# Reading a minibinder's interface with MraZ, one mutation at a time

The target is the transcriptional regulator MraZ from Roseiflexus sp.: MFLGEYEHTIDDKGRLAIPARFRDALNEGVVITRGFDKCLMGFPRSVWEELARQVSSLPIGSEETRQLQRMLFSGAADMTLDRQGRILIPQNLREFAELGDQAIIAGLNRHFEIWAPRRWQNVLSAMDANASLFAQKLAELRF

The starting design is a 72-residue minibinder: SGLVNSPLGAVFKFQAELVFEDPDDENESEEEKRRKRERAEAKVEKFLELYDENGGEGISFSAFLHALARAQ

This is the structural model for those sequences.
């Protein structure tokens, strides 16, 4: 279960320490890929395999499907945590998400995202600016 | 709207399902597990409909997901 947000350093090799609370769920391996909002997505390997199965079963005749598959799969990096609980983020993924020497790791229950800190501030600002709208939408869903 | 039926919408649905997931425990009956899954699926469908209606306001899916996750 991935909860909370954490700011961690990316070292000069591109290694990022995963929050200690996240590591037990990642002992099977982790896949990092492009997100849809100039961030990275991280998944436990088994969760990634389920997403990959679903995306691979989409109708391949659609150019939109092929573009989605290229976006998700061509840059995906499958790895395990090192002895210090770090992942190595490939340079192409660091460039895509505009990661410098700091990253925000934000939990989404069964997966997480990795953000440049300035871009994460935009997400926080959007959530704050729309707090009443989100509260209204949640009431419509009868949570 | 076309999002719910698009390839991108399939991935968005998957991500929302991960946010709404309530893990089974070994003491739950198969009926309890099924009911939890059905409730989660219904919430995901309604969430995607609401996102699709309001995506034109410039709110990113990530912001919408994180707002939902915090409300859980």
């Amino acid at each position: 279960m991935f909860l909370g947000e954490y700011e961690h350093t990316i070292d000069d090799k591109g290694r990022l320490a995963i929050p200690a609370r996240f590591r037990d769920a990642l002992n099977e391996g982790v896949v990092i890929t492009r997100g849809f909002d100039k961030c990275l997505m991280g998944f436990p390997r088994s969760v990634w395999e389920e997403l990959a199965r679903q995306v691979s079963s989409l109708p391949i005749g659609s150019e939109e499907t092929r573009q989605l598959q290229r976006m998700l799969f061509s840059g995906a990096a499958d790895m395990t945590l090192d002895r210090q609980g770090r992942i190595l983020i490939p340079q192409n993924l660091r460039e895509f998400a505009e990661l410098g020497d700091q990253a925000i790791i934000a939990g989404l229950n069964r997966h997480f995202e990795i953000w440049a800190p300035r871009r994460w501030q935009n997400v926080l600002s959007a959530m704050d600016a729309n707090a009443s709208l989100f509260a209204q939408k949640l009431a419509e869903l009868r949570f | 709207s076309g999002l719910v039926n698009s390839p991108l919408g399939a991935v968005f649905k998957f991500q929302a399902e991960l946010v709404f997931e309530d893990p089974d425990d070994e003491n739950e009956s198969e009926e309890e597990k099924r009911r939890k899954r059905e409730r989660a699926e219904a919430k995901v469908e309604k969430f995607l409909e609401l996102y699709d209606e309001n995506g034109g306001e410039g709110i990113s899916f990530s912001a919408f997901l994180h707002a939902l996750a915090r409300a859980q």

The site on MraZ is broad and largely hydrophobic. The binder's helix 1 runs past target Phe36, Val47 and Leu51 toward Asn109, Arg110 and His111. Helix 2 lies along the target's C-terminal stretch, near Lys137 and Leu141. Helix 3 meets a mixed surface, where the target's acidic Asp37 and Glu113 sit alongside Leu108, Trp115, Trp120 and Met127.

The structures and binding changes all come from a computer model's assessment of each variant, not from measurements. Each step makes one mutation in the template, meaning the best binder so far, and is compared with it. The starting design is the first template.

## 1. What does I59H do in the loop before helix 3?

Result: I59H is predicted to leave the complex about as stable as before, and the template stays. Binder Ile59 rests against target Asn130 and Phe134, whereas the more polar histidine only grazes Asn130. Binder Lys43 also loses touch with target Phe143. Neither loss appears to matter much.

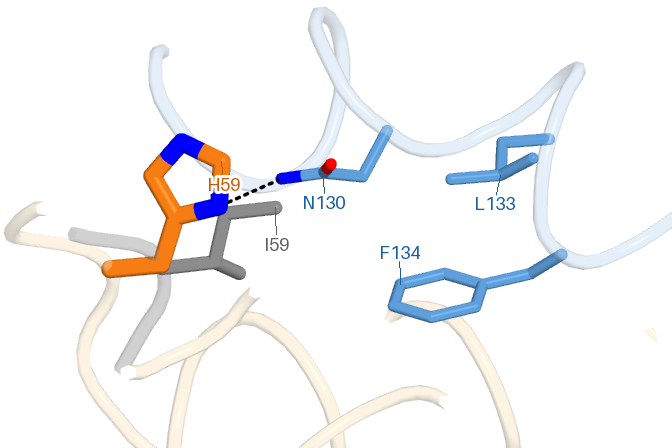
I59H beside target Asn130, Leu133 and Phe134, with the old side chain in gray, the new one in orange and the target's residues in blue. In every panel, a dashed line is a polar contact in that particular model; the description keeps to bonds found in a majority of the models.

## 2. How does helix 1 respond to F14P?

Result: The mutation is predicted to destabilize the complex severely and is dropped. Binder Phe14 lies against a target helix, touching Val47, Glu50, Leu51 and Gln54. With proline, the binder cannot be placed reliably. Proline both removes the aromatic ring and lacks the backbone NH that a helix uses for hydrogen bonding, so packing and fold may suffer together.

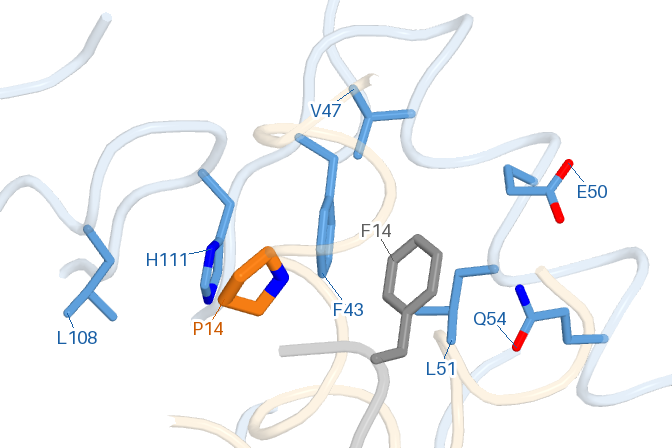
F14P, laid onto the template's pose, near target Val47, Glu50, Leu51 and Gln54.

## 3. What follows from the loop mutation E57L?

Result: Predicted stability hardly moves, so E57L is not kept. Binder Glu57 has no consistent partner on MraZ. Leucine reaches target Phe134, and binder Phe47 and Phe64 pick up target Leu138. The contacts alone do not explain why this extra hydrophobic packing brings no benefit.

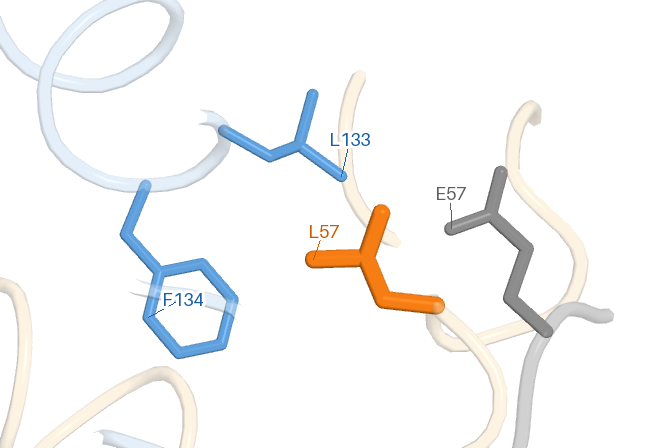
E57L with target Leu133 and Phe134.

## 4. What happens when F14T puts threonine in helix 1?

Result: F14T is predicted to destabilize the complex, and Phe14 stays. Of the ring's partners on the target, threonine retains only Leu51. Binder Val11 loses that same leucine, and binder Ser62 loses its hydrogen bond to target Glu113. Threonine and proline both give up a broad hydrophobic face, which suggests that the ring itself matters, with proline adding a backbone penalty.

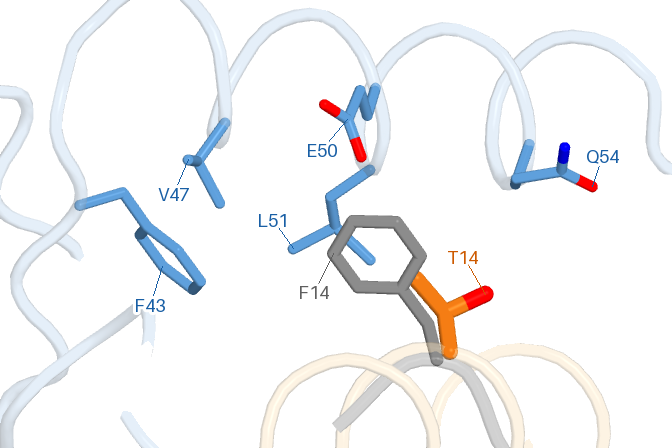
F14T among target Phe43, Val47, Glu50, Leu51 and Gln54.

## 5. How does S62Y fare in helix 3?

Result: The model predicts that S62Y destabilizes the complex, so it is set aside. Binder Ser62 hydrogen-bonds to target Asp37 and Glu113 while sitting against Trp115. Tyrosine touches more of the target, including Phe36 and Cys39, but trades those bonds for one to the Phe36 backbone. Binder His66 also loses target Ala106. A short hydroxyl side chain seems better matched to this acidic spot.

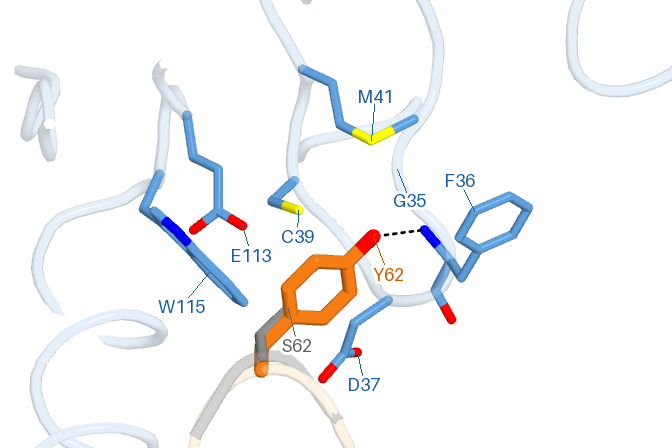
S62Y surrounded by target Phe36, Asp37, Cys39, Glu113 and Trp115.

## 6. What does H66V change, a turn further along?

Result: Valine is predicted to destabilize the complex, and the template keeps His66. The histidine touches target Ala106, Leu108, Trp120 and Met127 and hydrogen-bonds to Glu113. Valine holds only Trp120 and Met127, and contacts shift at binder Gln15 and Phe64 too. Histidine probably suits this pocket because its ring offers both a packing surface and a polar nitrogen.

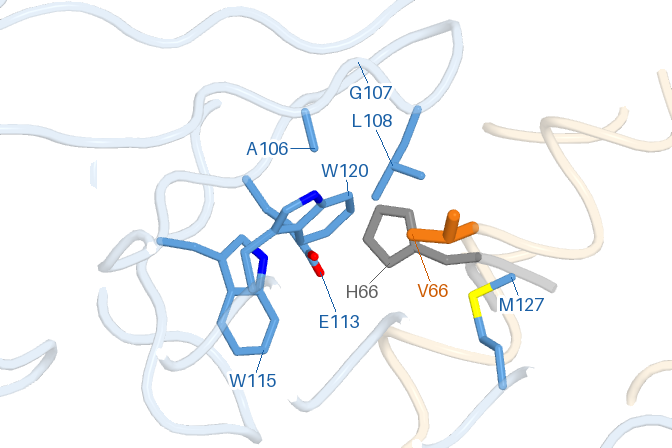
H66V with target Ala106, Leu108, Glu113, Trp120 and Met127.

## 7. What is the effect of S62W?

Result: S62W is predicted to destabilize the complex strongly and is discarded. Tryptophan leans on target Phe36, Asp37 and Trp115 but makes none of serine's hydrogen bonds, and binder His66 again loses target Ala106. Both aromatic replacements likely crowd this position. Tyrosine may cost less because it still finds a hydrogen-bond partner.

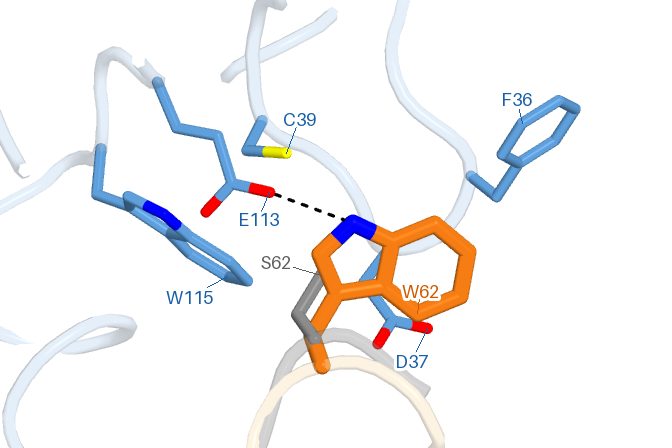
S62W beside target Phe36, Asp37, Glu113 and Trp115.

## 8. How does Q15T affect helix 1?

Result: This mutation is predicted to destabilize the complex, so Gln15 remains. The binder's glutamine lies against target His111 and hydrogen-bonds to it. Threonine merely brushes His111 and target Met41. Both side chains are polar, so the likely difference is reach: glutamine carries its hydrogen-bonding group farther from the helix.

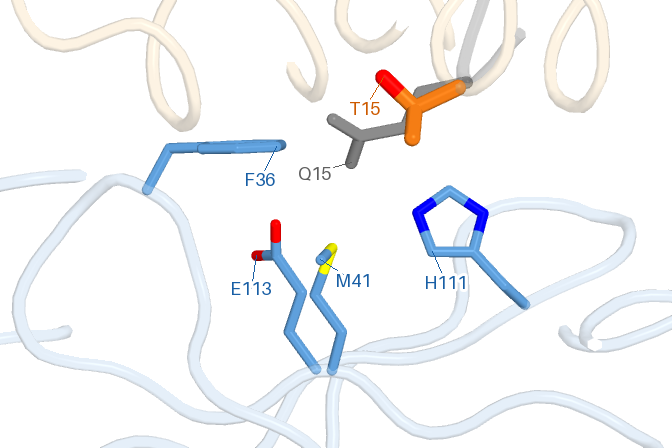
Q15T near target Phe36, Met41, His111 and Glu113.

## 9. What comes of F12Q, a turn earlier?

Result: A large destabilization is predicted, and the template is unchanged. Binder Phe12 meets target Phe36, a loop residue also touched by binder Leu8 and Val11. The glutamine variant has no dependable modelled arrangement, so its contacts cannot be read. A polar amide is presumably a poor substitute for a ring in this hydrophobic cluster.

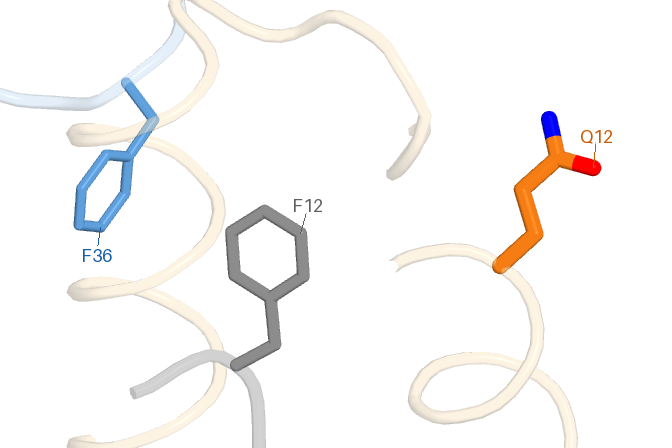
F12Q, overlaid on the template's pose, with target Phe36.

## 10. What does A67F do in helix 3?

Result: A67F is predicted neither to stabilize nor to destabilize the complex appreciably, and is not carried forward. Binder Ala67 touches target Met127. Phenylalanine keeps that contact and extends to target Ala131, Phe134, Ala135 and Leu138. There appears to be room for a ring, but, as with E57L, touching more of the target does not ensure a better prediction.

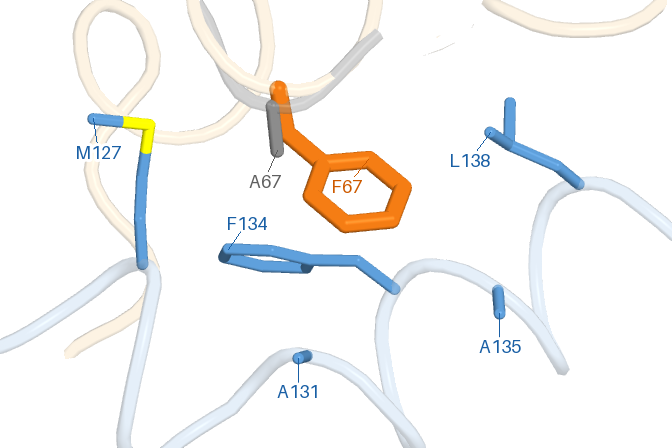
A67F among target Met127, Ala131, Phe134, Ala135 and Leu138.

## 11. How does P7A play out at the start of helix 1?

Result: The predicted complex is about equally stable, so Pro7 stays. Alanine sits against target Glu64 and Thr65 just as proline does, and binder Ala7 and Leu8 gain backbone hydrogen bonds to Glu64. Meanwhile, binder Ser62 loses its bond to target Glu113, and binder Ala67 leaves target Met127. These changes may offset each other, or all be minor.

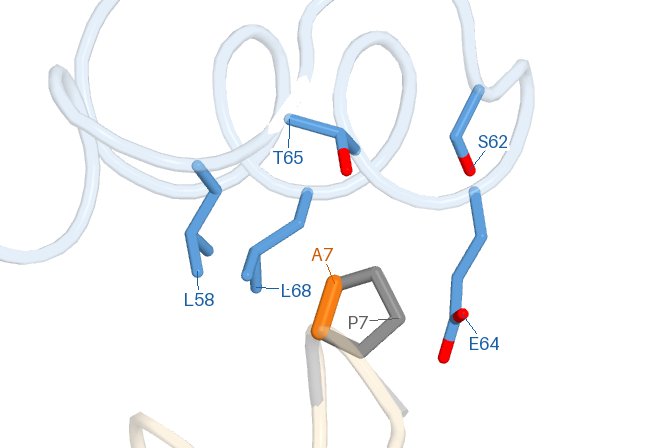
P7A with target Leu58, Glu64, Thr65 and Leu68.

## 12. What happens with glycine in F12G?

Result: F12G is predicted to destabilize the complex sharply and is rejected. Glycine removes the side chain that meets target Phe36, and again the binder's placement becomes uncertain. Glycine can loosen a helix, but helix-friendly glutamine also fares very poorly here, so the missing ring is the likelier common cause.

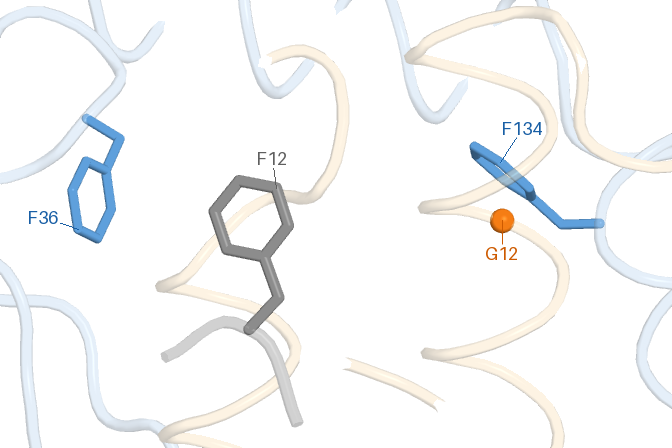
F12G, laid onto the template's pose, with target Phe36 and Phe134.

## 13. How does helix 3 take L65V?

Result: The swap is predicted to destabilize the complex, and Leu65 is retained. The binder's leucine rests on target Leu108, which the shorter valine scarcely reaches. Binder Val19 and Ser62 lose hydrogen bonds to target Asn109 and Glu113 respectively, and binder His66 loses target Ala106. Leucine's length may help seat both helices 1 and 3.

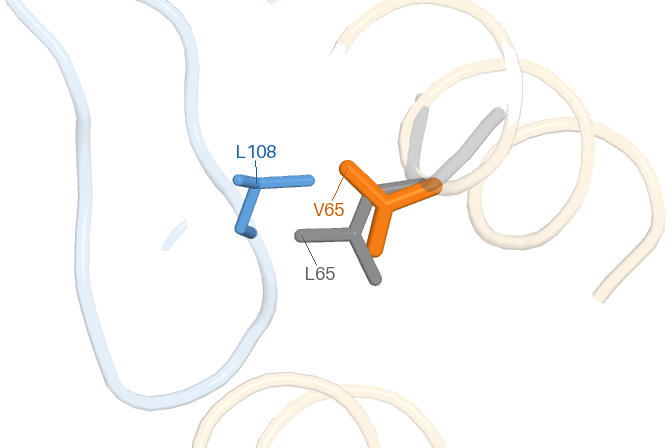
L65V next to target Leu108.

## 14. What does S6G do just ahead of helix 1?

Result: S6G makes essentially no difference to predicted stability, and the template stands. Binder Ser6 only skims target Glu64, and glycine makes no lasting contact. Binder Lys43 also parts from target Phe143. This loop side chain seems to contribute little.

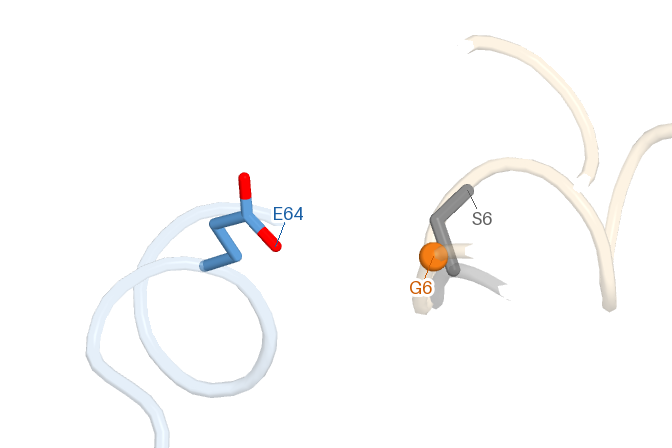
S6G beside target Glu64.

## 15. What follows when E17R reverses a charge on helix 1?

Result: E17R is predicted to stabilize the complex, and this variant becomes the template. Binder Glu17 has no persistent target contact, while Arg17 comes close to target Arg110, a like charge that would normally repel it. Binder Lys43 loses target Phe143, and binder Ser62 loses its bond to target Glu113. These contacts do not explain the gain. A more favorable charge near target Glu50 is conceivable, but no salt bridge to it appears.

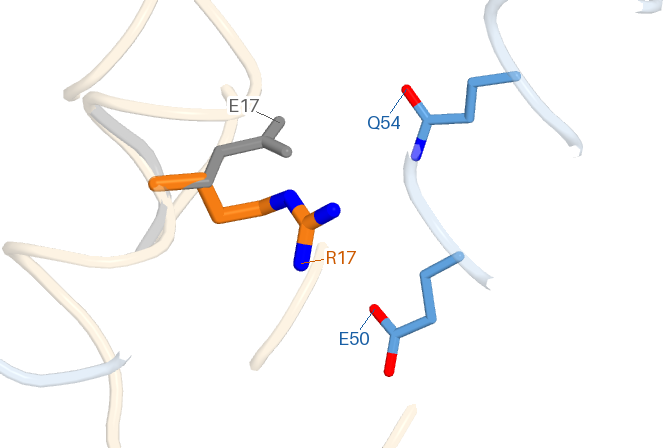
E17R with target Glu50 and Gln54.

## 16. How does L18W fare next door?

Result: Against the Arg17 template, L18W is predicted to destabilize the complex greatly, so it is dropped. Like leucine, tryptophan touches target Phe43, Val47, Arg110 and His111 and makes a backbone hydrogen bond to Asn109.

The differences lie around it. Binder Val11, Phe14 and Gln15 lose their packing against target Leu51, Val47 and His111 respectively, although Gln15 gains target Phe36 and binder Ser62 regains its bond to target Glu113. The larger ring may wedge helix 1 out of its close fit.

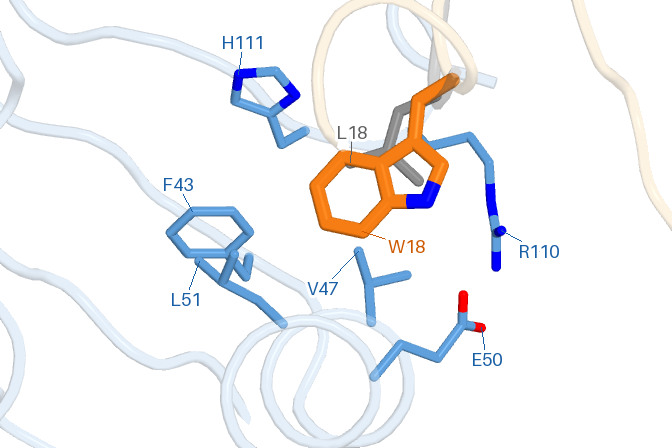
L18W among target Phe43, Val47, Arg110 and His111.

## 17. What is the effect of L68D in helix 3?

Result: Aspartate is predicted to destabilize the complex and is not adopted. In the template, binder Leu68 meets target Leu138, while Asp68 finds no regular partner. Binder Phe47 also loses target Leu141, and helix 1 sheds some packing, despite gains elsewhere such as binder Leu50 on target Phe134. A short, charged side chain is probably ill suited to this nonpolar patch.

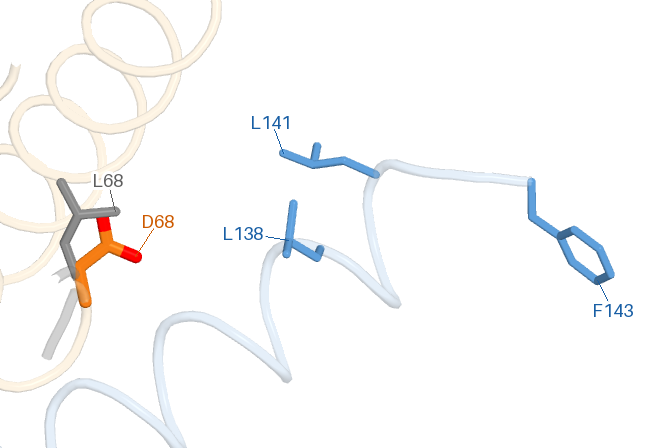
L68D near target Leu138, Leu141 and Phe143.

## 18. What does A63F change early in helix 3?

Result: The prediction is that A63F destabilizes the complex, so Ala63 stays. The binder's alanine lightly touches target Val123, Ala126, Met127 and Phe134. Phenylalanine presses against the last three and Asn130, but binder Ile59 loses Asn130 and Phe134, and binder Ala67 loses Phe134. The ring may displace its neighbors. Since I59H gives up similar contacts at little cost, wider crowding is probably involved.

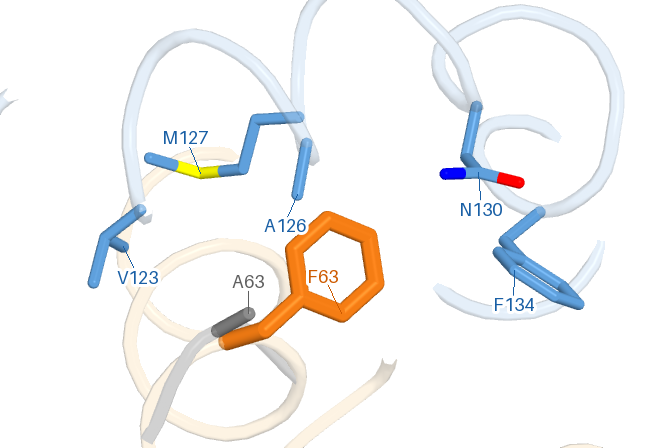
A63F with target Val123, Ala126, Met127, Asn130 and Phe134.

## 19. How does helix 2 respond to N54I?

Result: N54I is predicted to stabilize the complex and joins E17R in the template. Binder Asn54 only just reaches target Leu133, whereas isoleucine settles against target Phe134 and Lys137. Along the same helix, binder Ala42 and Lys43 gain contact with target Phe143, and binder Lys46 forms a salt bridge with target Glu140. A nonpolar side chain plausibly suits the aromatic ring and lysine's hydrocarbon stem, helping the whole helix sit closer.

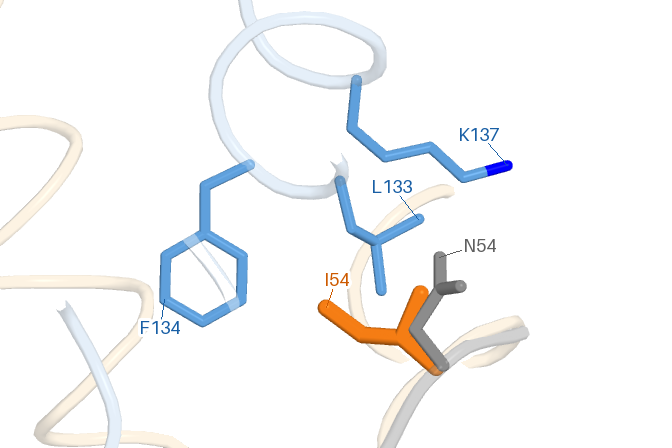
N54I beside target Leu133, Phe134 and Lys137.

## The resulting design

The best design carries E17R and N54I, and is predicted to form a far more stable complex than the starting binder.

Its sequence is: SGLVNSPLGAVFKFQARLVFEDPDDENESEEEKRRKRERAEAKVEKFLELYDEIGGEGISFSAFLHALARAQ

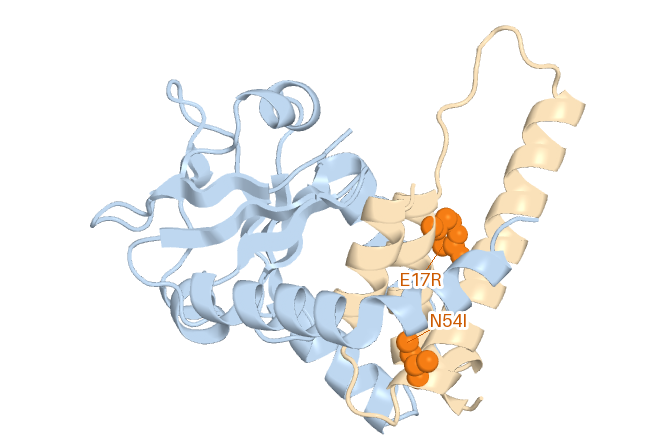
The whole final complex, with MraZ in pale blue, the binder in pale orange and the side chains changed by E17R and N54I as orange spheres.

## What MraZ wants from a binder

On helix 1, the predictions favor closely fitted hydrophobic side chains: binder Phe12 against target Phe36, binder Phe14 across target Val47 and Leu51, and a leucine at position 18 beside target Phe43. Position 15 does better with glutamine, long enough to hydrogen-bond to target His111. Arginine is favored over glutamate at 17, for reasons the contacts leave open.

On helix 3, they favor small residues at 62 and 63, with serine bonding to target Asp37. Binder His66 combines packing with a hydrogen bond to target Glu113, and leucines at 65 and 68 cover target Leu108 and Leu138. Binder Ser62's own bond to Glu113 appears dispensable, since the best design lacks it. On helix 2, a hydrophobic isoleucine at 54 is favored against target Phe134 and Lys137.

Binder positions 6, 7, 57, 59 and 67 each tolerate the one replacement tried, with no clear predicted gain. The changes to avoid are removing the rings at 12 and 14, shortening the side chains at 15, 65 and 66, putting aspartate at 68, and adding aromatic bulk at 18, 62 or 63. Across this site, the predictions favor side chains that reach their partners while leaving their neighbors' packing intact.